# Mutating a minibinder against a selenoprotein W-related protein

The target is a selenoprotein W-related protein from Pseudomonadota.

Target sequence: MKPWHHGLPETKQFVVFPPLGQELAFKASKERIGAHLRQVFPGLEFELADTGLYEGASVMPMCGTVGGPTSRMFAPPSEFKIREIETVLEDFDFGRTGLS

Starting binder sequence: SAYYVLRYIVWKAAEAAETYEDLLKASQRNYAMVSDFLANHETDDREQIIELRNDLAEIIDYVKEELN

Structure prediction before any mutation:
């Protein structure tokens, strides 16, 4: 654990980036993806980005306004939480089957 | 939107830092990168990118205090 993470609350806000090469299918499914994420993780907030970064969906914590800049920039998510979100996205059908 | 991509770059660099010195260097490089982006690009999310630059400036000040 980094020294600048001590005492900071976990962030409850995340940005989700589409898998690289699936940006259009992801965009077309934004409402379904958002609804599914809110259903599985009712205490979390999600922003859905348009730009793919890596082969799989990517998840970044997006700090809220609680605390100072270190809280905004470095509020640690639970490592398990990021992996849980990624797993849900890996299982999600973006409606892209047959569109490669 | 460039804003989330820039935030991601900044976040990953901070995650790679092991010490306050590493974090200072990463934050200074990212402050310069974001400033260069603002100087050379027109974008609809300029205010958000300025907010990111301001956060970097405050982090730099914070880390300098910790290193004192």
């Amino acid at each position: 654990m980094k020294p600048w993470h001590h005492g900071l609350p976990e962030t409850k806000q995340f940005v989700v980036f589409p898998p690289l090469g699936q940006e259009l299918a992801f965009k077309a499914s934004k409402e379904r993806i958002g609804a599914h994420l809110r259903q599985v993780f009712p205490g979390l907030e999600f922003e859905l980005a348009d730009t793919g970064l890596y082969e799989g969906a990517s998840v970044m914590p997006m700090c809220g306004t609680v605390g100072g800049p270190t809280s905004r920039m470095f509020a640690p998510p639970s490592e398990f939480k990021i992996r849980e979100i990624e797993t849900v996205l890996e299982d999600f059908d973006f409606g892209r089957t047959g569109l490669s | 939107s460039a804003y989330y991509v820039l935030r991601y770059i900044v976040w990953k660099a901070a995650e790679a830092a092991e010490t306050y010195e590493d974090l200072l260097k990463a934050s200074q490089r990212n402050y310069a990168m974001v400033s260069d982006f603002l100087a050379n690009h027109e974008t609809d999310d300029r205010e958000q990118i300025i907010e990111l630059r301001n956060d970097l400036a405050e982090i730099i000040d914070y880390v300098k205090e910790e290193l004192n």

None of these binders was made or assayed, so every structure and outcome is a prediction.

## Trial 1: Tyr4Asn and Tyr8Asp

In complex with the target, the Tyr4Asn/Tyr8Asp variant is predicted to lose a great deal of affinity. In the parent, the starting design, both tyrosines project from helix 1. Tyr4 rests against the target's Val15, Phe17 and Met62 and hydrogen-bonds to its Glu47, while Tyr8 meets the target's Phe17, Leu53, Tyr54 and Met60. The variant cannot be placed reliably. Small polar side chains probably cover this hydrophobic surface poorly, though the two effects cannot be separated.

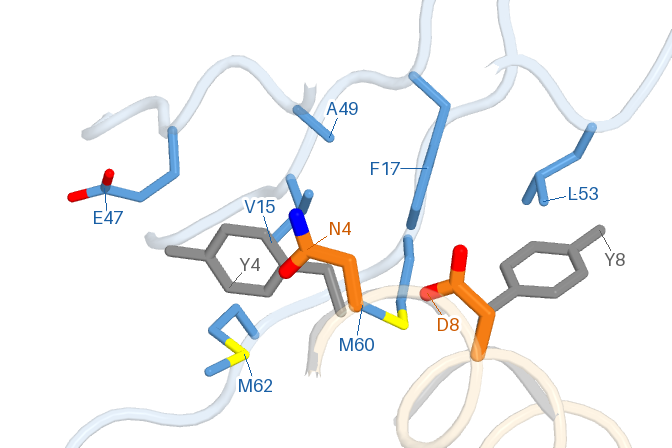
Tyr4Asn and Tyr8Asp, overlaid on the parent's pose near target Val15, Phe17 and Met60, with old side chains gray, new ones orange and target residues blue. Dashes in these pictures mark polar contacts in a single prediction; only those that persist from model to model count as bonds in the text.

## Trial 2: Arg7Asp and Ile59Val

If Arg7Asp and Ile59Val are introduced, the predicted verdict for binding is severe impairment. The parent's Arg7 lies along target Met60, and its Ile59, in helix 3, touches target Pro69, Thr70, Met73 and Phe74. Again no trustworthy pose emerges. Aspartate reverses arginine's charge and lacks its long aliphatic stem, while valine trims a hydrophobic contact; either could contribute.

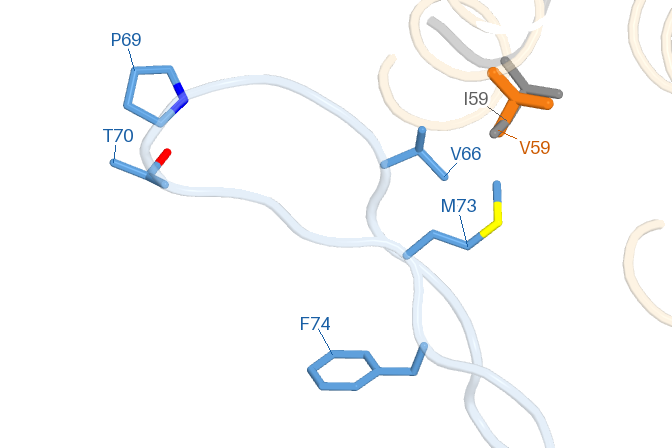
Ile59Val beside target Pro69, Thr70, Met73 and Phe74.

## Trial 3: Tyr20Leu

Following Tyr20Leu, the modelled complex shows essentially unchanged binding. Tyr20, in binder helix 2, touches target Pro3 and Trp4, whereas leucine reaches only Trp4. A nonpolar contact with the tryptophan appears sufficient, but the parent keeps its tyrosine.

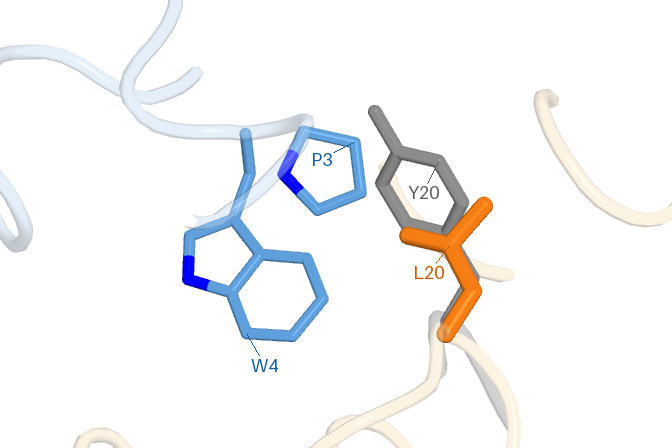
Tyr20Leu beside target Pro3 and Trp4.

## Trial 4: Trp11Glu and Glu58Leu

Put simply, Trp11Glu with Glu58Leu is expected to make this binder hold the target less tightly. Trp11, in helix 1, covers target Met60 and Pro61. Glutamate retains Met60, touches Cys63 and hydrogen-bonds to the target backbone at Cys63 and Gly64. In helix 3, Leu58 only grazes target Ser71, where Glu58 touched Pro69.

The pose shifts. Binder Tyr8 gains a hydrogen bond to target Tyr54, but binder Tyr4, Leu23 and Asp55 lose their respective links to target Met62, Phe74 and Arg72. The new hydrogen bonds apparently do not repay these losses, and the pair is dropped.

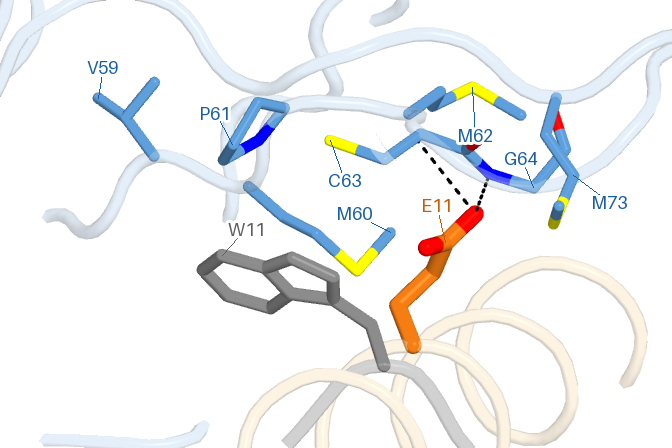
Trp11Glu near target Met60, Pro61, Cys63 and Gly64.

## Trial 5: Glu15Gln

For the binder in complex with the target, Glu15Gln is predicted to be an affinity-neutral mutation. Both residues make a backbone hydrogen bond with target Lys2 from helix 1, so the side-chain charge seems to matter little in this pose. The parent stands.

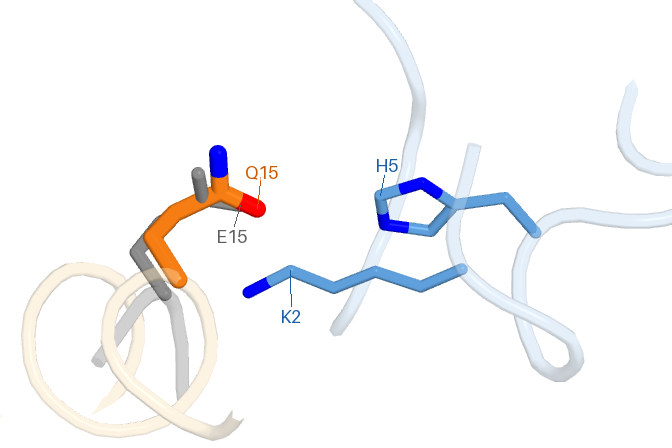
Glu15Gln near target Lys2 and His5.

## Trial 6: Trp11Gly

If Trp11Gly is introduced, the computed verdict for binding is impairment. Glycine has no side chain to replace the indole against target Met60 and Pro61. The pose moves, separating binder Tyr4, Leu23 and Asp55 from target Met62, Phe74 and Met73, respectively. This single mutation suggests that Trp11 helps seat the whole binder, although glycine may also loosen the helix. Tryptophan stays.

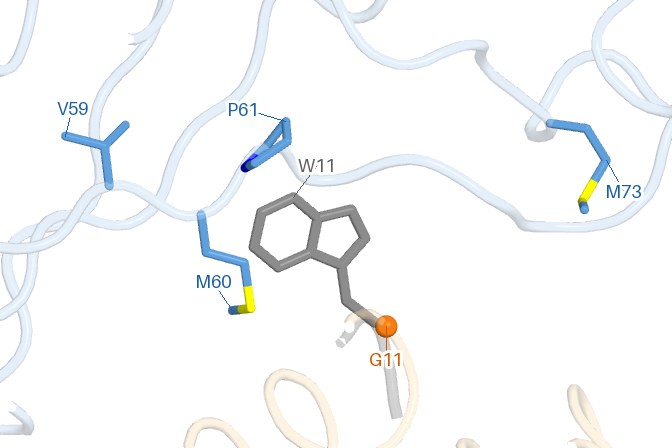
Trp11Gly beside target Met60 and Pro61.

## Trial 7: Glu15Asp and Glu18Gln

Following Glu15Asp and Glu18Gln, the complex shows about the same predicted binding. Asp15 preserves the backbone hydrogen bond with target Lys2, and binder Ala14 adds another. Binder loop residue 18 goes from skimming target Lys2 and Trp4 to skimming Trp4 alone. These conservative mutations disturb little, and neither is kept.

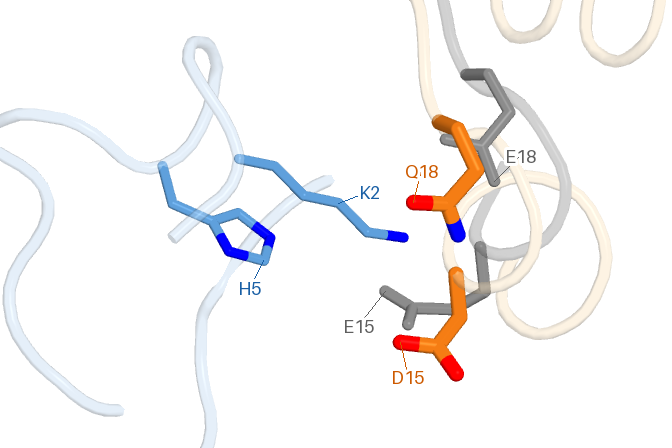
Glu15Asp and Glu18Gln, with target Lys2 and His5.

## Trial 8: Ile59Thr

Put simply, Ile59Thr is predicted to make this binder grip the target more tightly. Residue 59 leaves target Pro69, Thr70, Met73 and Phe74 for the loop at Thr65 and Val66. Threonine hydrogen-bonds to Thr65 and to the backbone of Val66, and also nestles against Val66. Its combination of hydroxyl and methyl groups plausibly suits this partly polar site.

The pose shifts too, so the gain may not be purely local. Binder Arg7 now hydrogen-bonds to the target's Cys63 backbone, while binder Tyr4, Leu23 and Asp55 part from target Met62, Phe74 and Arg72. Binder Glu15 comes close to the like-charged target Glu79. This variant becomes the parent.

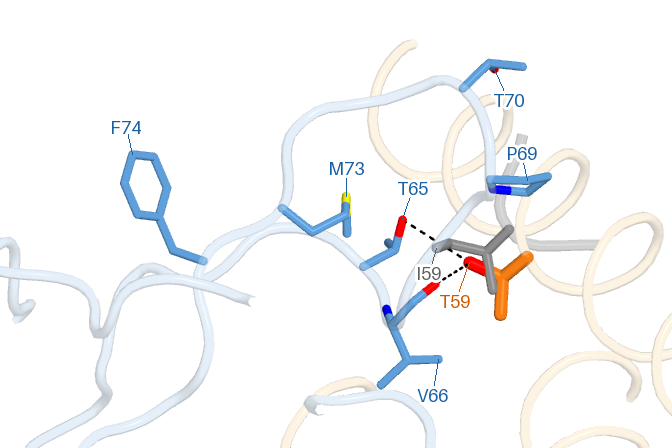
Ile59Thr with target Thr65, Val66, Pro69, Thr70, Met73 and Phe74.

## Trial 9: Val5Met and Thr59Tyr

Against this target, the Val5Met/Thr59Tyr variant is predicted to have reduced affinity. Val5, in helix 1, sits against target Thr51 and Leu53, but methionine only brushes Phe17 and Leu53. Tyr59 touches target Thr65 without threonine's hydrogen bonds or its contact with Val66. Binder Tyr4 gains contact with target Glu47, and binder Arg7 with target Gly67, apparently without compensating. Either larger side chain may fit poorly, and neither is retained.

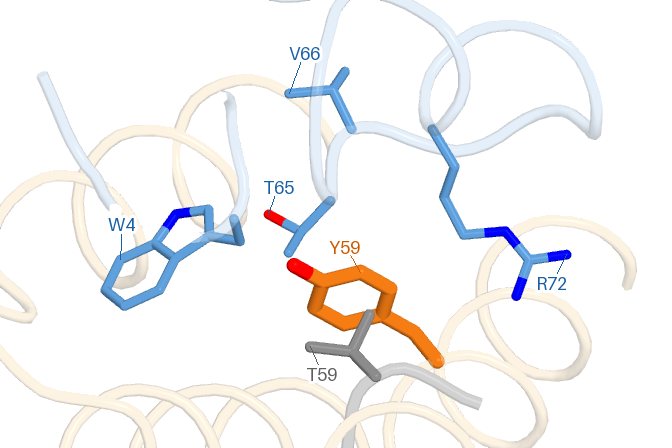
Thr59Tyr near target Thr65 and Val66.

## Trial 10: Tyr4Leu and Ile9Phe

If Tyr4Leu and Ile9Phe are introduced, the predicted verdict for binding is improvement. Leucine preserves tyrosine's contacts with target Val15 and Phe17, so an aromatic ring seems unnecessary there. Further along helix 1, Phe9 reaches target Leu53, whereas Ile9 had no lasting contact. Wider hydrophobic coverage is a plausible explanation, though the mutations share the credit. Both enter the parent.

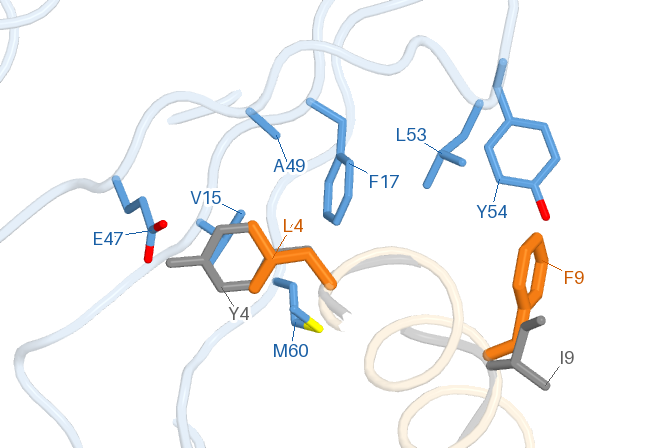
Tyr4Leu and Ile9Phe near target Val15, Phe17 and Leu53.

## Trial 11: Thr59Ile and Tyr62Gly

Following Thr59Ile and Tyr62Gly, the modelled complex binds much as before. In this parent, Thr59 only grazes target Val66, and isoleucine instead leans on Thr65. Removing the Tyr62 side chain from helix 3 loses a contact with target Gly67, while binder Trp11 gains one with target Val66. The effects may offset each other, or threonine's hydroxyl may matter little in this background. The parent is unchanged.

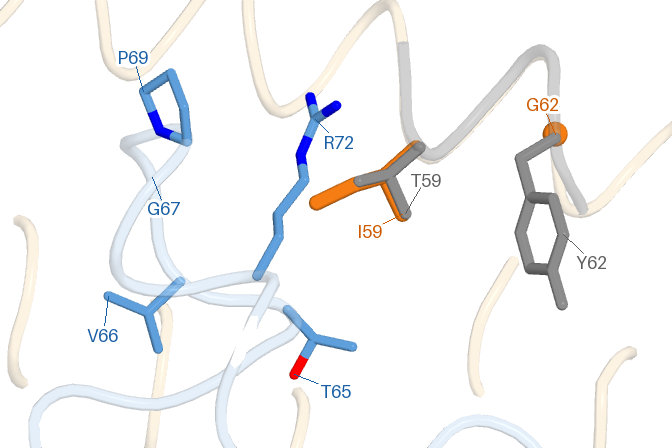
Thr59Ile and Tyr62Gly near target Thr65, Val66 and Gly67.

## Trial 12: Glu15Arg and Asn30Ser

Put simply, Glu15Arg with Asn30Ser is expected to make this binder stick more tightly. Arg15 keeps the backbone hydrogen bond with target Lys2 and adds a salt bridge to target Glu79, the acid that Glu15 approached in trial 8. Binder Tyr8 also gains contact with target Ser58. Residue 30, in helix 2, has no persistent target contact in either form. Charge complementarity is thus the likelier cause, although it is not isolated. Both mutations are carried forward.

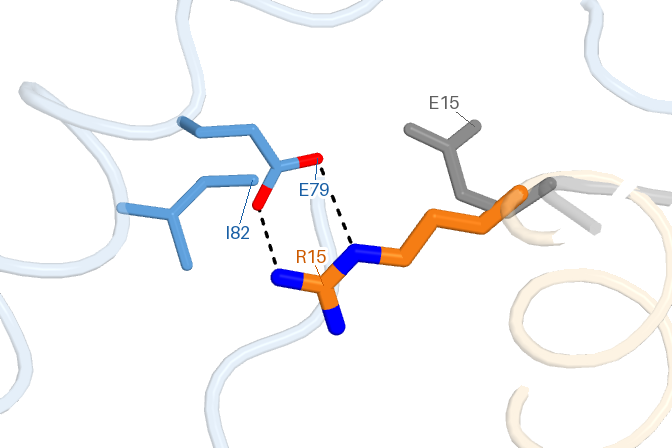
Glu15Arg near target Glu79 and Ile82.

## Trial 13: Ser1Gly and Thr59Ala

In complex with the target, the Ser1Gly/Thr59Ala variant has lower predicted affinity. The binder's first residue stays at the fringe of target Thr51. Ala59 exchanges threonine's contact with target Val66 for Met73 and Phe74. Binder Trp11 and Arg15 also gain target Pro77, and binder Ala14 gains target Phe74. Added contacts evidently need not mean a better fit. Losing Val66 may be the cost, though glycine could contribute, and the pair is set aside.

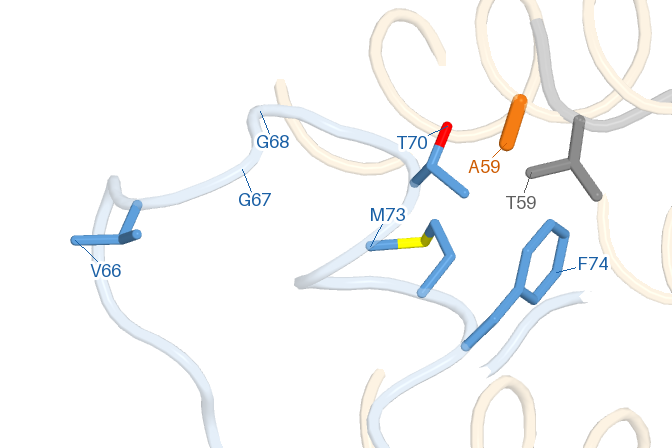
Thr59Ala with target Val66, Met73 and Phe74.

## Trial 14: Phe9Arg

If Phe9Arg is introduced, the computed verdict is impaired binding. Phenylalanine lies against target Leu53, while the charged, flexible arginine finds no stable partner. This supports a useful hydrophobic contact at binder position 9, and Phe9 remains.

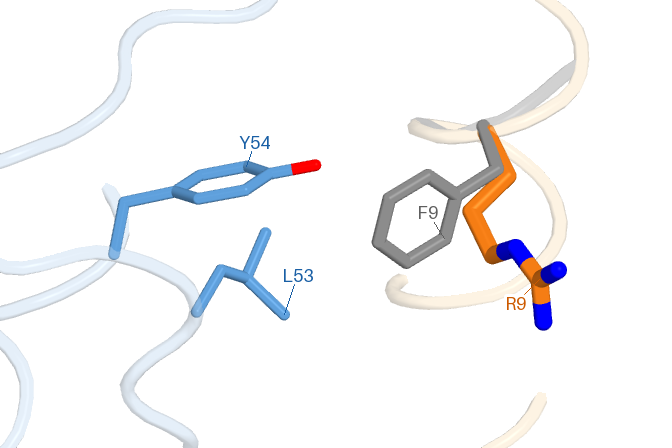
Phe9Arg beside target Leu53 and Tyr54.

## Trial 15: Ser1Thr and Leu56Trp

Following Ser1Thr and Leu56Trp, the complex shows weaker predicted binding. Binder residue 1 still only skims target Thr51, and residue 56, in helix 3, makes no sustained target contact before or after. Their own contacts therefore do not explain the result. Binder Thr59 does lose target Val66, perhaps because the bulky tryptophan disturbs the helix. Neither mutation is adopted.

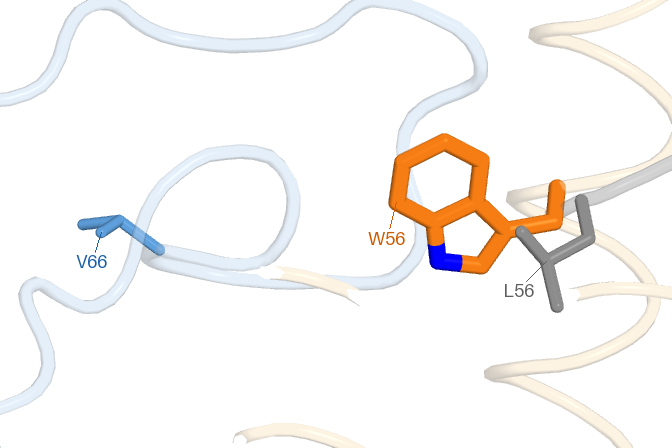
Leu56Trp with target Val66.

## Trial 16: Asp55Ser

Put simply, Asp55Ser is predicted to leave the binder holding on about as tightly as before. Asp55, in helix 3, has no regular target partner in this parent, whereas serine forms side-chain and backbone hydrogen bonds with target Thr65. Such bonds may do little more than replace those made with water. The parent keeps aspartate.

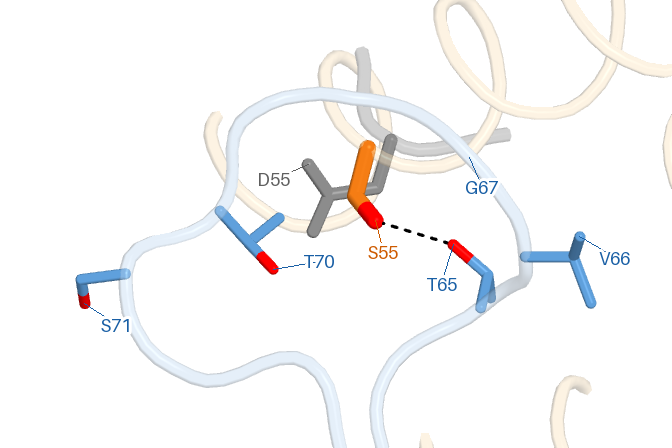
Asp55Ser near target Thr65 and Val66.

## Trial 17: Leu4His

For the binder in complex with the target, Leu4His is predicted to be an affinity-reducing mutation. Histidine retains leucine's contacts with target Val15 and Phe17 and adds Glu47, while binder Ser1 gains a backbone hydrogen bond with target Asp50. The polar imidazole probably suits the hydrophobic surface less well despite these additions. Leucine stays.

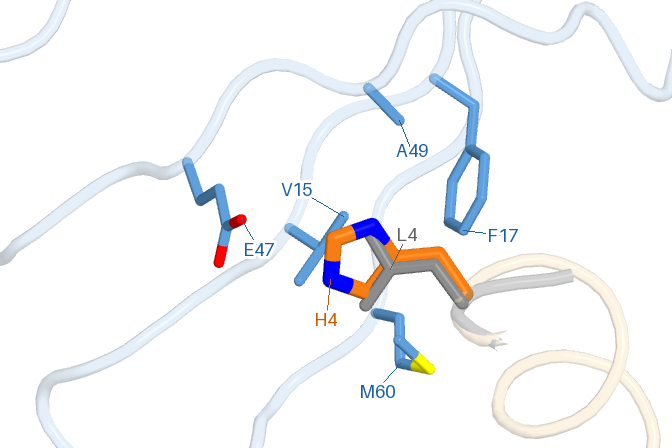
Leu4His near target Val15, Phe17 and Glu47.

## The resulting design

The best design is the parent established in trial 12, carrying Tyr4Leu, Ile9Phe, Glu15Arg, Asn30Ser and Ile59Thr. Its interface is modelled with confidence, and its predicted binding is far better than that of the starting design.

Final binder sequence: SAYLVLRYFVWKAARAAETYEDLLKASQRSYAMVSDFLANHETDDREQIIELRNDLAETIDYVKEELN

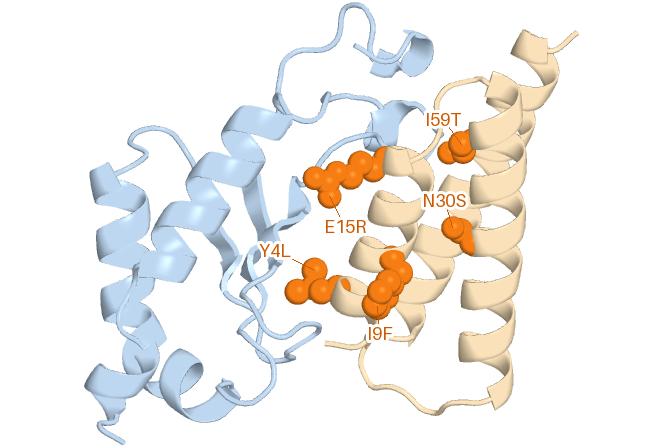
The whole final complex, with the target pale blue, the binder pale orange and side chains that differ from the start as orange spheres.

## What this target wants from a binder

The predictions favor a largely hydrophobic face on binder helix 1. Leu4 covers target Val15 and Phe17, Val5 meets Thr51 and Leu53, and Phe9 adds to the contact with Leu53. Tyr8 spans target Phe17, Leu53, Tyr54, Ser58 and Met60. The long Arg7 lies along target Met60 and Met62, and the broad Trp11 ring covers Met60, Pro61 and Ile82. Support is most direct for positions 4, 9 and 11, each of which was mutated alone.

Around this core, the models favor a positive side chain at binder position 15, opposite target Glu79, and a compact threonine at 59, against target Val66, although isoleucine is tolerated alongside Tyr62Gly. Binder position 20 accepts tyrosine or leucine against target Trp4.

The predictions disfavor histidine at binder position 4, arginine at 9 and glycine at 11. Paired mutations also caution against acids at 7, 8 and 11, alanine or tyrosine at 59, and extra bulk at 56. An added hydrogen bond is not in itself a predicted gain, particularly when it comes at the expense of hydrophobic fit.